The target is a MaoC-like domain-containing protein from a Rhodobiaceae bacterium.

Target sequence: MSATPRPIREGDAFDLATHVFTADEIVAFASRFDPQPFHLEDDAARAMHFGRLSASGWHSAALFVRLFSQALAREHVRARLGPWQRIHALRWLKPARLGDAFAFTAKITGLAADRDRVGWQVATVHGEGMNQLGELAFVLNADVLIFNG

Starting minibinder sequence: MLDLNLNKLQSSFKNPDGGYEYEYDEDKALKELKKQLKDQGYDFDDEELKEILPDVAFSIPKEFFK

The predicted pose of the binder on its target:
């Protein structure tokens, strides 16, 4: 039999690891989802407000969601993310420049059973990305369905 | 796979210290994504789009990190 996974609880906190933004990754993501000059070319970025090749804010958001899904699977063997339901806040307070390292964390700040889907709960998730200078650079507060069957 | 341009789903705000912050803007996102999806053959009404918008914005880009 598998190990006994503990259920998701309000107050649970996750260290989602640190990600270093590389040039190839920044360009590949932005080419697909956010093709602006300052996400594609360092020369263009140096001439604009970021000052350096920078990742799309949506790159940080997508990375948070993937890392949270991975952490959830590791710590709660049968848990998995379902659809995101509502974005209460999603903010990008500092750029993610080439070579920056973001440490992502997540906390379950609310948890309620879904009335229509047995085994599903609506979790309110507070996510943060802290850069290598100790600055808060990314903030998410959102509701997501989590299966905790 | 849907092709989405996400750069217009947020608003910028200039801080008193001269820096810039960006934040997700639901009204702007609804308008922009409705247009982009229609150009790709998907004709959602506003209520349908509101329901799926958070998941579309997160889940499609998340699959990039396979």
């Amino acid at each position: 039999m598998s190990a006994t996974p503990r259920p998701i609880r309000e107050g649970d906190a996750f260290d989602l690891a640190t990600h270093v933004f590389t040039a190839d990754e920044i360009v590949a993501f932005a080419s697909r989802f956010d093709p602006q000059p300052f996400h594609l070319e360092d020369d263009a970025a140096r001439a604009m407000h970021f000052g350096r090749l920078s990742a799309s804010g949506w790159h940080s958001a997508a990375l948070f969601v993937r890392l949270f899904s991975q952490a959830l699977a590791r710590e709660h063997v049968r848990a998995r993310l379902g659809p995101w339901q509502r974005i209460h806040a999603l903010r990008w307070l500092k750029p993610a420049r080439l070579g920056d390292a973001f440490a992502f964390t997540a906390k379950i700040t609310g948890l309620a059973a879904d009335r229509d889907r047995v085994g599903w709960q609506v979790a309110t998730v507070h996510g943060e990305g802290m850069n290598q200078l100790g600055e808060l650079a990314f903030v998410l507060n959102a509701d997501v369905l989590i299966f905790n069957g | 796979m849907l092709d989405l341009n996400l750069n217009k789903l947020q608003s910028s705000f200039k801080n008193p210290d001269g820096g810039y912050e960006y934040e997700y803007d639901e009204d702007k996102a609804l308008k922009e994504l409705k247009k982009q999806l229609k150009d790709q053959g998907y004709d959602f009404d506003d209520e349908e789009l509101k329901e799926i918008l958070p998941d579309v914005a997160f889940s499609i880009p998340k699959e990039f990190f396979k």

Every structure and binding outcome described here came from computation, and none was measured by experiment.

## Design 1: E21A/E23L

In the starting binder, the first reference, Glu21 on the second strand formed a salt bridge with target Arg91 and touched Leu93. Binder Glu23 also lay against Arg91. Judged against the reference, E21A/E23L was predicted to confer greatly diminished binding. The variant could not be placed reliably on the target. Removing both negative charges beside the arginine was a plausible cause, though neither edit was tested alone.

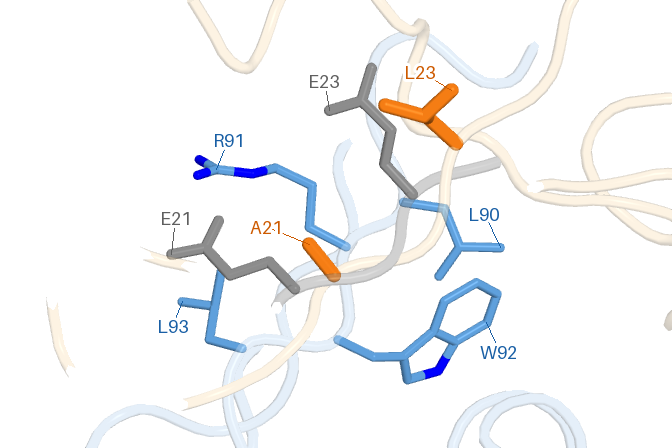
E21A/E23L overlaid on the reference pose near target Arg91 and Leu93, with old side chains in gray, new ones in orange and target residues in blue. Throughout, dashed lines are the polar contacts of just the one model drawn; the description keeps to bonds found in a majority of the models.

## Design 2: E21I/F58E

This pair replaced binder Glu21, the partner of target Arg91, and Phe58, which reached from the second helix into a pocket of target Ala61, Val65, Trp84, Ile87, Leu90 and Leu140. With E21I/F58E applied, modelled contact with the target weakened sharply. No dependable bound structure emerged. Burying a carboxylate among nonpolar residues is costly, and the lost salt bridge may have added to the penalty.

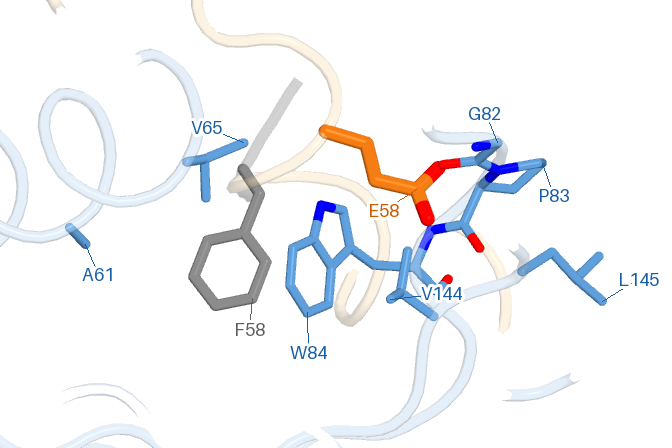
F58E overlaid on the reference pose, with target Ala61, Val65 and Trp84.

## Design 3: Y22M/Y24S

Binder Tyr22 hydrogen-bonded to target His49 and touched Phe50 and Trp92, while Tyr24 lay against target Trp58, Ile87 and Leu90. Their backbones paired with the target strand at Trp92 and Leu90, respectively. With Y22M/Y24S, predicted affinity fell steeply, and the binding position became uncertain. Both new residues could still make backbone hydrogen bonds, so the missing aromatic rings were the likelier problem.

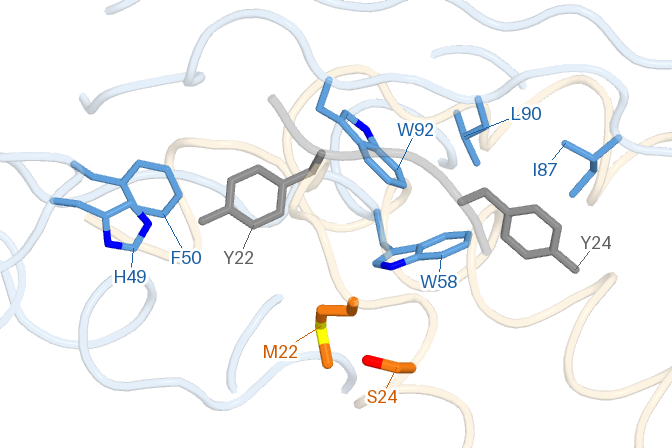
Y22M/Y24S overlaid on the reference pose, with target His49, Phe50, Trp58, Ile87, Leu90 and Trp92.

## Design 4: N7D/P54Q

Binder Asn7, in the N-terminal loop, touched target Gln36, and Pro54 on the second helix rested along target Trp84, Gln85, Arg86 and Ile87. Binding of the N7D/P54Q variant was expected to drop far below that of the reference. Its placement was unreliable. A flexible, polar glutamine may have fitted less well than the compact proline ring, although the new charge at position 7 could also have mattered.

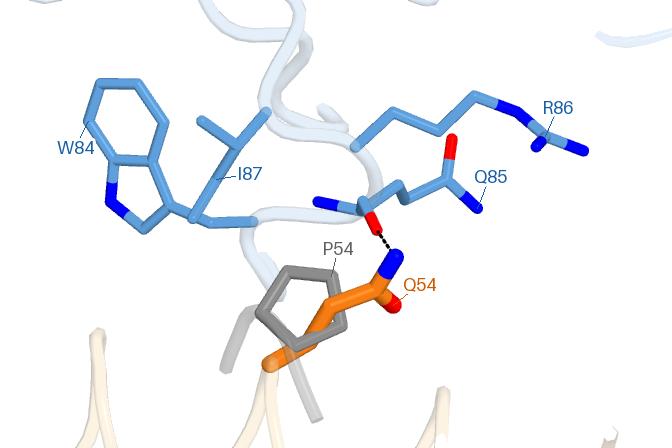
P54Q beside target Trp84, Gln85, Arg86 and Ile87.

## Design 5: L6K/F58W

Binder Leu6 touched target Phe33 and Trp58 and hydrogen-bonded to both through its backbone, while binder Phe58 filled the nonpolar pocket. Against the reference, L6K/F58W gave much poorer predicted binding. No trustworthy complex was obtained. Lysine brought a charge to an aromatic surface and tryptophan may have been too large for the pocket, so either could have been responsible.

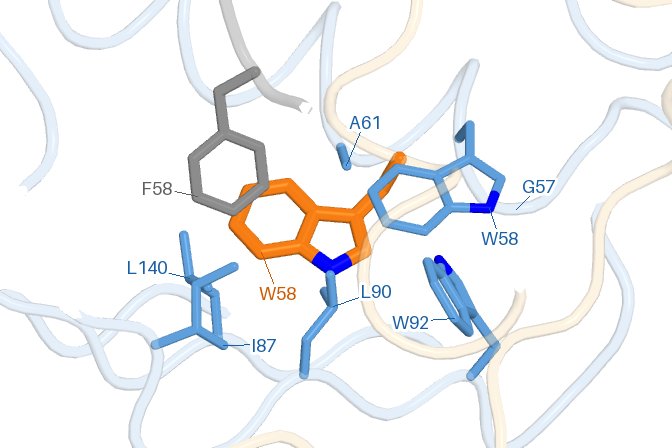
F58W overlaid on the reference pose, with target Trp58, Ala61, Ile87, Leu90 and Leu140.

## Design 6: D45S/P61I

Binder Asp45 lay in a loop without lasting contact with the target, and Pro61 on the second helix touched target Phe29 and Phe33. When D45S/P61I was applied, modelled binding strengthened, and this design became the reference.

Ile61 kept both phenylalanines and also reached target Ala61 and Ala62, while Ser45 stayed off the interface. A few contacts elsewhere disappeared, including that of binder Phe58 with target Ala61. Isoleucine probably filled this nonpolar patch better and restored a backbone NH to the helix, but a contribution from D45S could not be excluded.

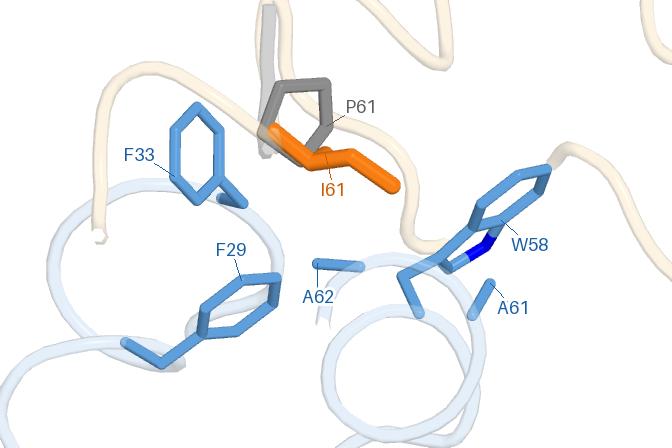
P61I among target Phe29, Phe33, Trp58, Ala61 and Ala62.

## Design 7: P54E/K62R

Binder Pro54 lay along target Trp84 through Ile87, and binder Lys62 touched target Val65. With P54E/K62R, computed affinity decreased sharply. Glu54 retained only target Arg86, Arg62 made no persistent contact, and the binder moved on the target, taking its Leu6 away from target Phe33. As in design 4, a polar replacement for proline may have unseated the helix, though again a second edit was present.

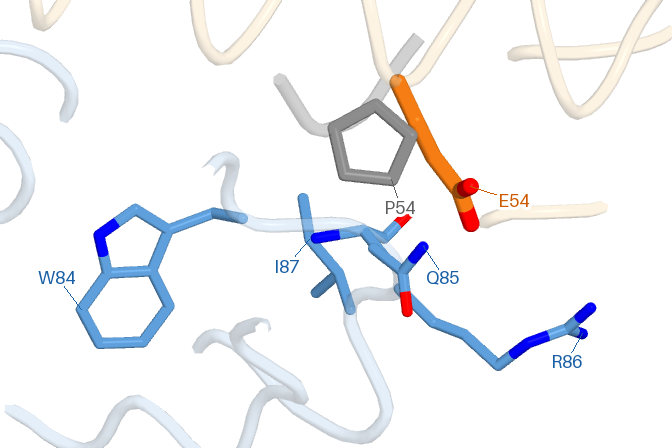
P54E beside target Trp84, Gln85, Arg86 and Ile87.

## Design 8: Y24Q

The ring of binder Tyr24 sat against target Trp58, Ile87 and Leu90, next to the paired strands. The Y24Q variant was expected to bind far more weakly than the reference. It had no well-defined position on the target. This single edit showed how sensitive the site was, probably because a polar amide could not replace a broad ring against nonpolar neighbors.

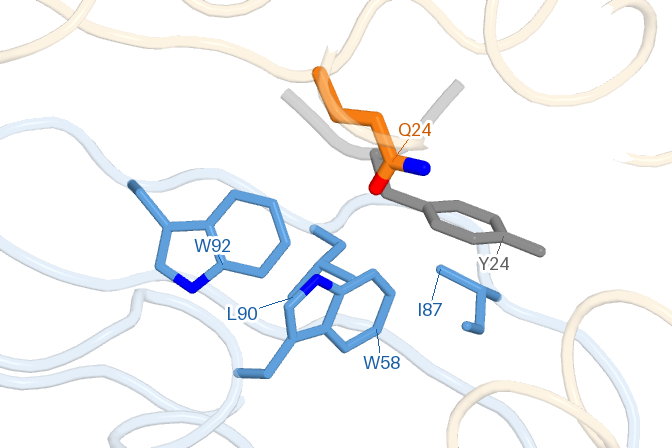
Y24Q with target Trp58, Ile87, Leu90 and Trp92.

## Design 9: Y24F

This edit removed only the hydroxyl from binder Tyr24, whose ring met target Trp58, Ile87 and Leu90. Judged against the reference, Y24F conferred improved predicted binding and was carried forward with D45S/P61I.

Phe24 kept the same neighbors and the backbone pairing with target Leu90. Binder Ala57 and Ile61 gained contact with target Trp58, while Ile61 left target Phe33. The hydroxyl had shown no hydrogen bond to the target, so removing it likely spared the cost of burying a polar group.

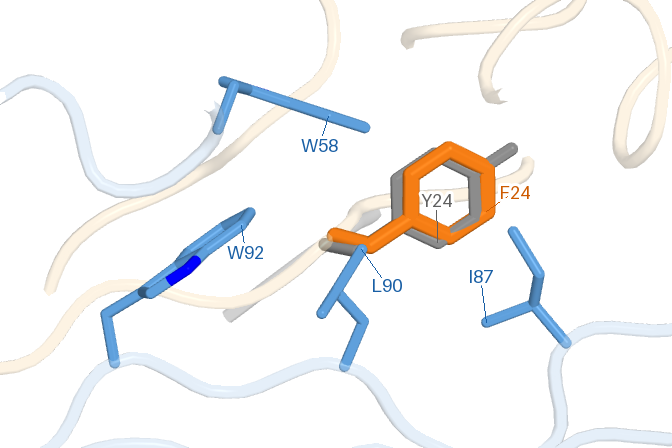
Y24F with target Trp58, Ile87, Leu90 and Trp92.

## Design 10: Q10M

Binder Gln10, on the first strand, hydrogen-bonded to target Trp58. When Q10M was applied, the predicted interaction weakened, and the edit was dropped. Met10 lay against target Trp58 and Trp92 but made no such bond. Added nonpolar contact apparently did not repay the lost polar one.

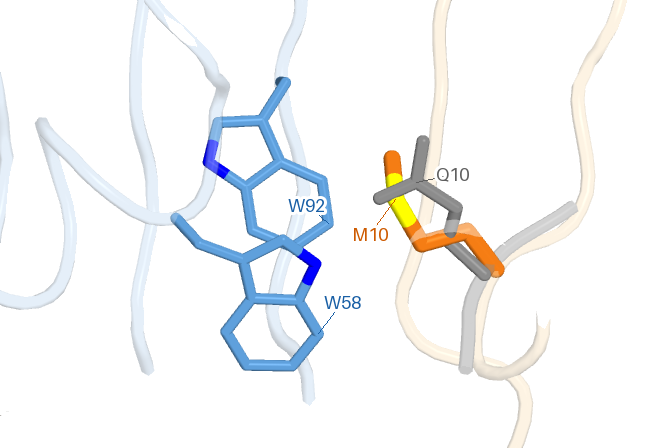
Q10M beside target Trp58 and Trp92.

## Design 11: N5L/F13E

Binder Asn5 rested against target Pro35, and Phe13 on the first strand only grazed target Arg91. With N5L/F13E, predicted affinity decreased greatly. Leu5 still touched Pro35, and Glu13 formed no lasting interaction with Arg91 or any other target residue. These small contact changes did not explain so large a loss; Phe13 may have supported the binder's own fold.

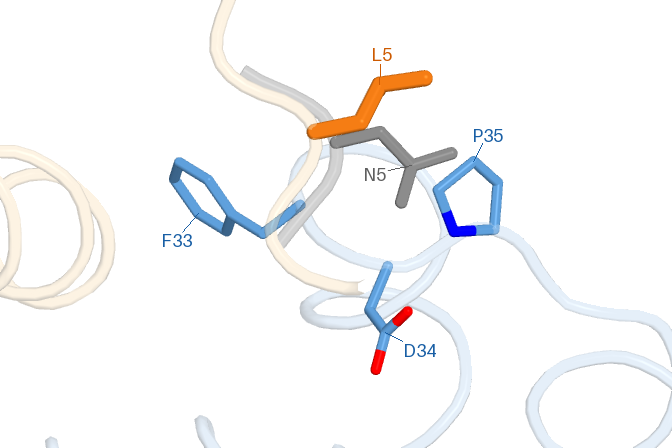
N5L near target Phe33, Asp34 and Pro35.

## Design 12: E21G/Y22E

Binder Glu21 formed the salt bridge with target Arg91, and Tyr22 engaged target His49, Phe50 and Trp92. Binding of the E21G/Y22E variant was expected to decrease relative to the reference. Gly21 only brushed target Trp92 and Leu93, and Glu22 kept just the backbone pairing with Trp92. New contacts elsewhere, including a salt bridge from binder Asp3 to target Arg32, seemingly could not make up for the lost side chains.

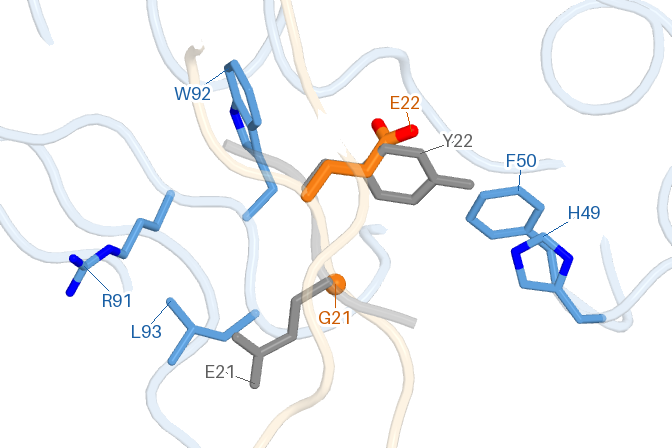
E21G/Y22E with target His49, Phe50, Arg91, Trp92 and Leu93.

## Design 13: N7A/Q40E

In the reference, binder Asn7 hydrogen-bonded to target Gln36, while Gln40 on the first helix was outside the interface. N7A/Q40E conferred diminished binding in the predictions. Ala7 made only glancing contact with target Asp34 and Gln36, and Glu40 remained uninvolved. The missing hydrogen bond was the simplest explanation, though the added charge was not tested separately.

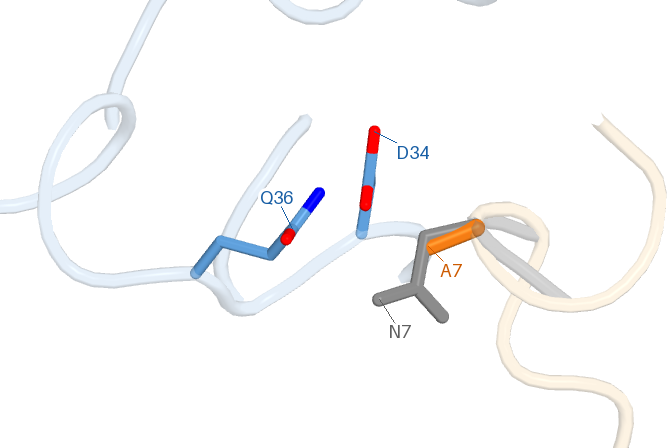
N7A beside target Asp34 and Gln36.

## Design 14: Q10L/Y42F

Binder Gln10 supplied a hydrogen bond to target Trp58, whereas loop residue Tyr42 had no regular partner on the target. When Q10L/Y42F was applied, modelled binding weakened greatly, and the complex could not be predicted with confidence. Like methionine, leucine could not make the glutamine's bond. The loss exceeded that in design 10, perhaps because of leucine's branched shape or an effect of Y42F on the fold.

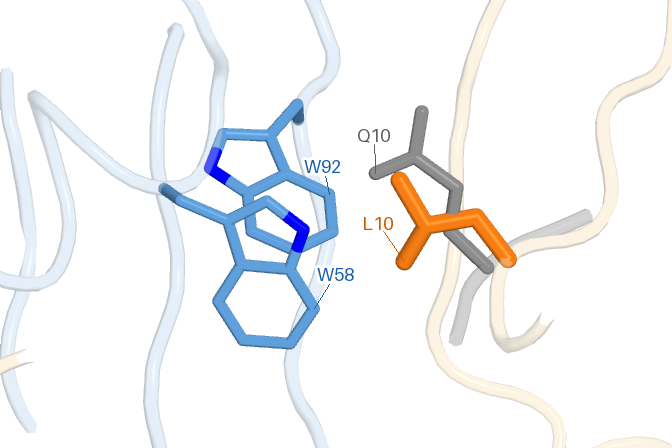
Q10L beside target Trp58 and Trp92.

## Design 15: F24I/F58Y

Binder Phe24 lay against target Trp58, Ile87 and Leu90, and binder Phe58 against target Val65, Trp84, Ile87 and Leu140. With F24I/F58Y, computed affinity dropped steeply, leaving no credible bound arrangement. Isoleucine lacked the flat ring at position 24, and tyrosine brought a hydroxyl to the nonpolar pocket. Either change may have disrupted these adjoining sites.

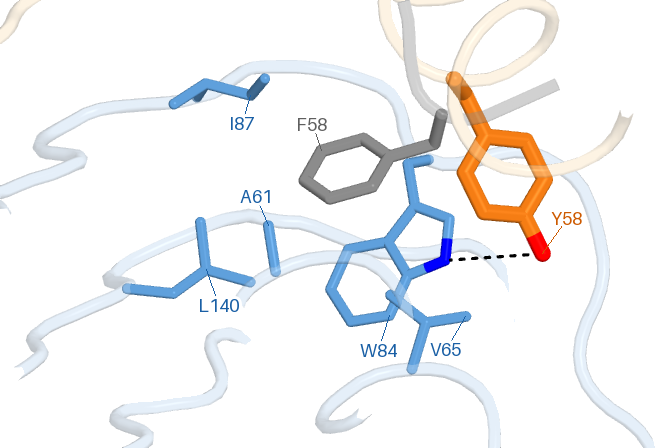
F58Y among target Ala61, Val65, Trp84, Ile87 and Leu140.

## Design 16: F24Y/I61P

This pair restored the starting residues at binder Phe24, beside target Trp58, Ile87 and Leu90, and at binder Ile61, which touched target Phe29, Trp58, Ala61 and Ala62. The F24Y/I61P variant was expected to bind much less well than the reference. Tyr24 held the same contacts, but Pro61 reached only Phe29. Since D45S was still present, the earlier gains probably rested mainly on Phe24 and Ile61.

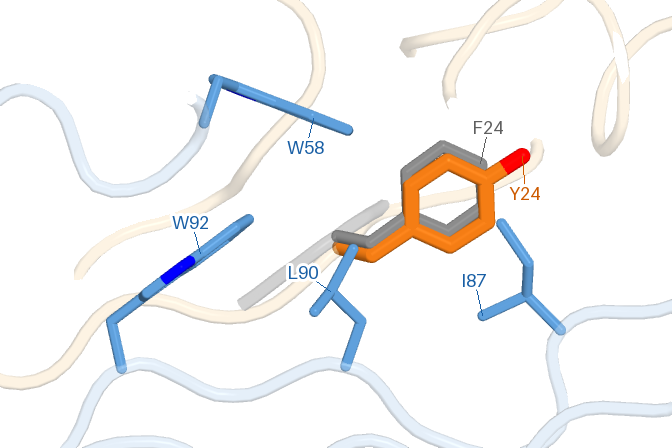
F24Y with target Trp58, Ile87, Leu90 and Trp92.

## Design 17: F58L

Binder Phe58 occupied the pocket of target Val65, Trp84, Ile87 and Leu140. Judged against the reference, F58L conferred diminished predicted binding. Leu58 lost Val65 while keeping the others, and the N-terminal loop rearranged, moving binder Leu6 from target Phe33 toward Gly57 and Trp92. Leucine had suitable chemistry but probably too little bulk to fill the pocket.

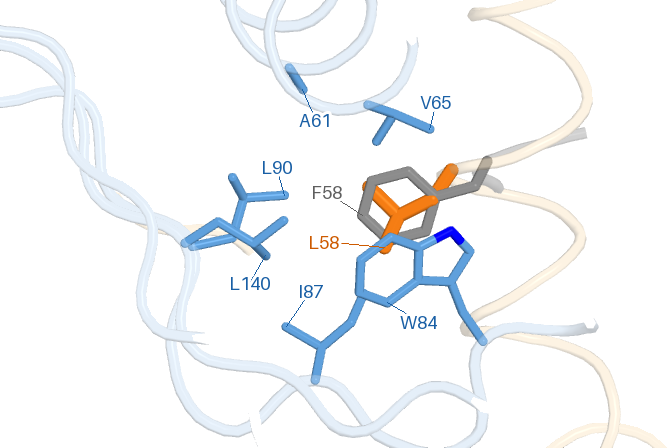
F58L among target Val65, Trp84, Ile87, Leu90 and Leu140.

## Design 18: I60S/K66D

Binder Ile60 on the second helix touched target Phe33, and the C-terminal Lys66 made no sustained contact. When I60S/K66D was applied, modelled binding strengthened, and both edits were kept.

Ser60 only grazed Phe33, and Asp66 stayed free of the target. Binder Leu4 now lay against target Trp58 and hydrogen-bonded to it through its backbone, while binder Leu6 gave up target Phe33 for a backbone hydrogen bond to Asp34. A similar loop movement had accompanied a loss in design 17, so the contacts did not clearly explain the gain. An acidic tail might suit nearby target Arg32 and Arg66, but neither edit was isolated.

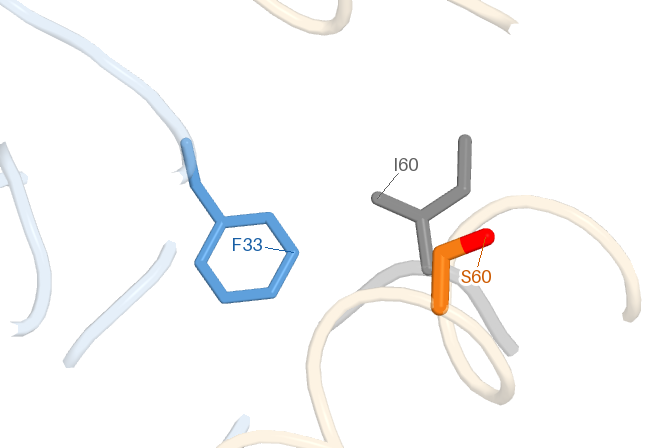
I60S beside target Phe33.

## What the predictions favor

Design 18 was the best overall. It carried Y24F/D45S/I60S/P61I/K66D, had a confidently modelled interface, and was predicted to bind far better than the starting design.

Final sequence: MLDLNLNKLQSSFKNPDGGYEYEFDEDKALKELKKQLKDQGYDFSDEELKEILPDVAFSSIKEFFD

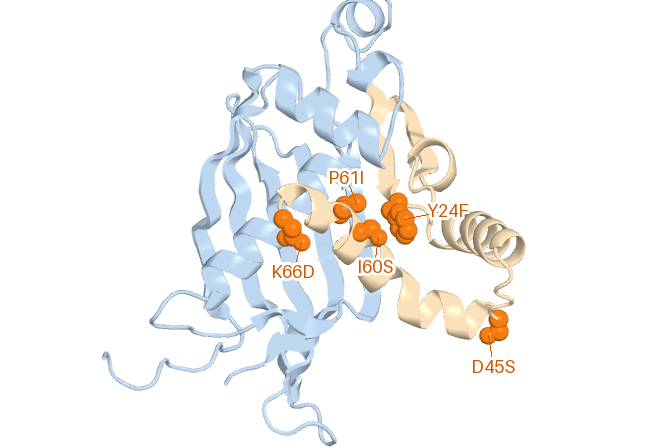
The final complex, with the target in pale blue, the binder in pale orange and side chains that differ from the start as orange spheres.

The predictions favored a nonpolar core with closely fitted side chains. Binder position 24 did best with phenylalanine against target Trp58, Ile87, Leu90 and Trp92. Position 58 also favored phenylalanine, in the pocket spanning target Val65, Trp84 and Leu140. Isoleucine suited position 61, between target Phe29, Phe33, Trp58, Ala61 and Ala62, and a compact proline suited position 54, along target Trp84 through Ile87. Binder Phe64 and Phe65 extended this surface over the target's helices but were never varied.

At the edge, the favored designs paired the backbones of binder residues 22 and 24 with target Trp92 and Leu90, kept an aromatic ring at position 22, and placed glutamates at 21 and 23 beside target Arg91. The final design also had a salt bridge from binder Glu63 to target Arg32. Binder Asn7 and Gln10 fared better than their replacements, although neither remained a steady contact in the final model.

The predictions argued against polar or charged side chains at binder positions 24, 54 and 58, against changing the size of Phe58, and against trading polar contacts at the rim for nonpolar ones. Much of this evidence came from paired edits; the firmest came from single edits at positions 10, 24 and 58.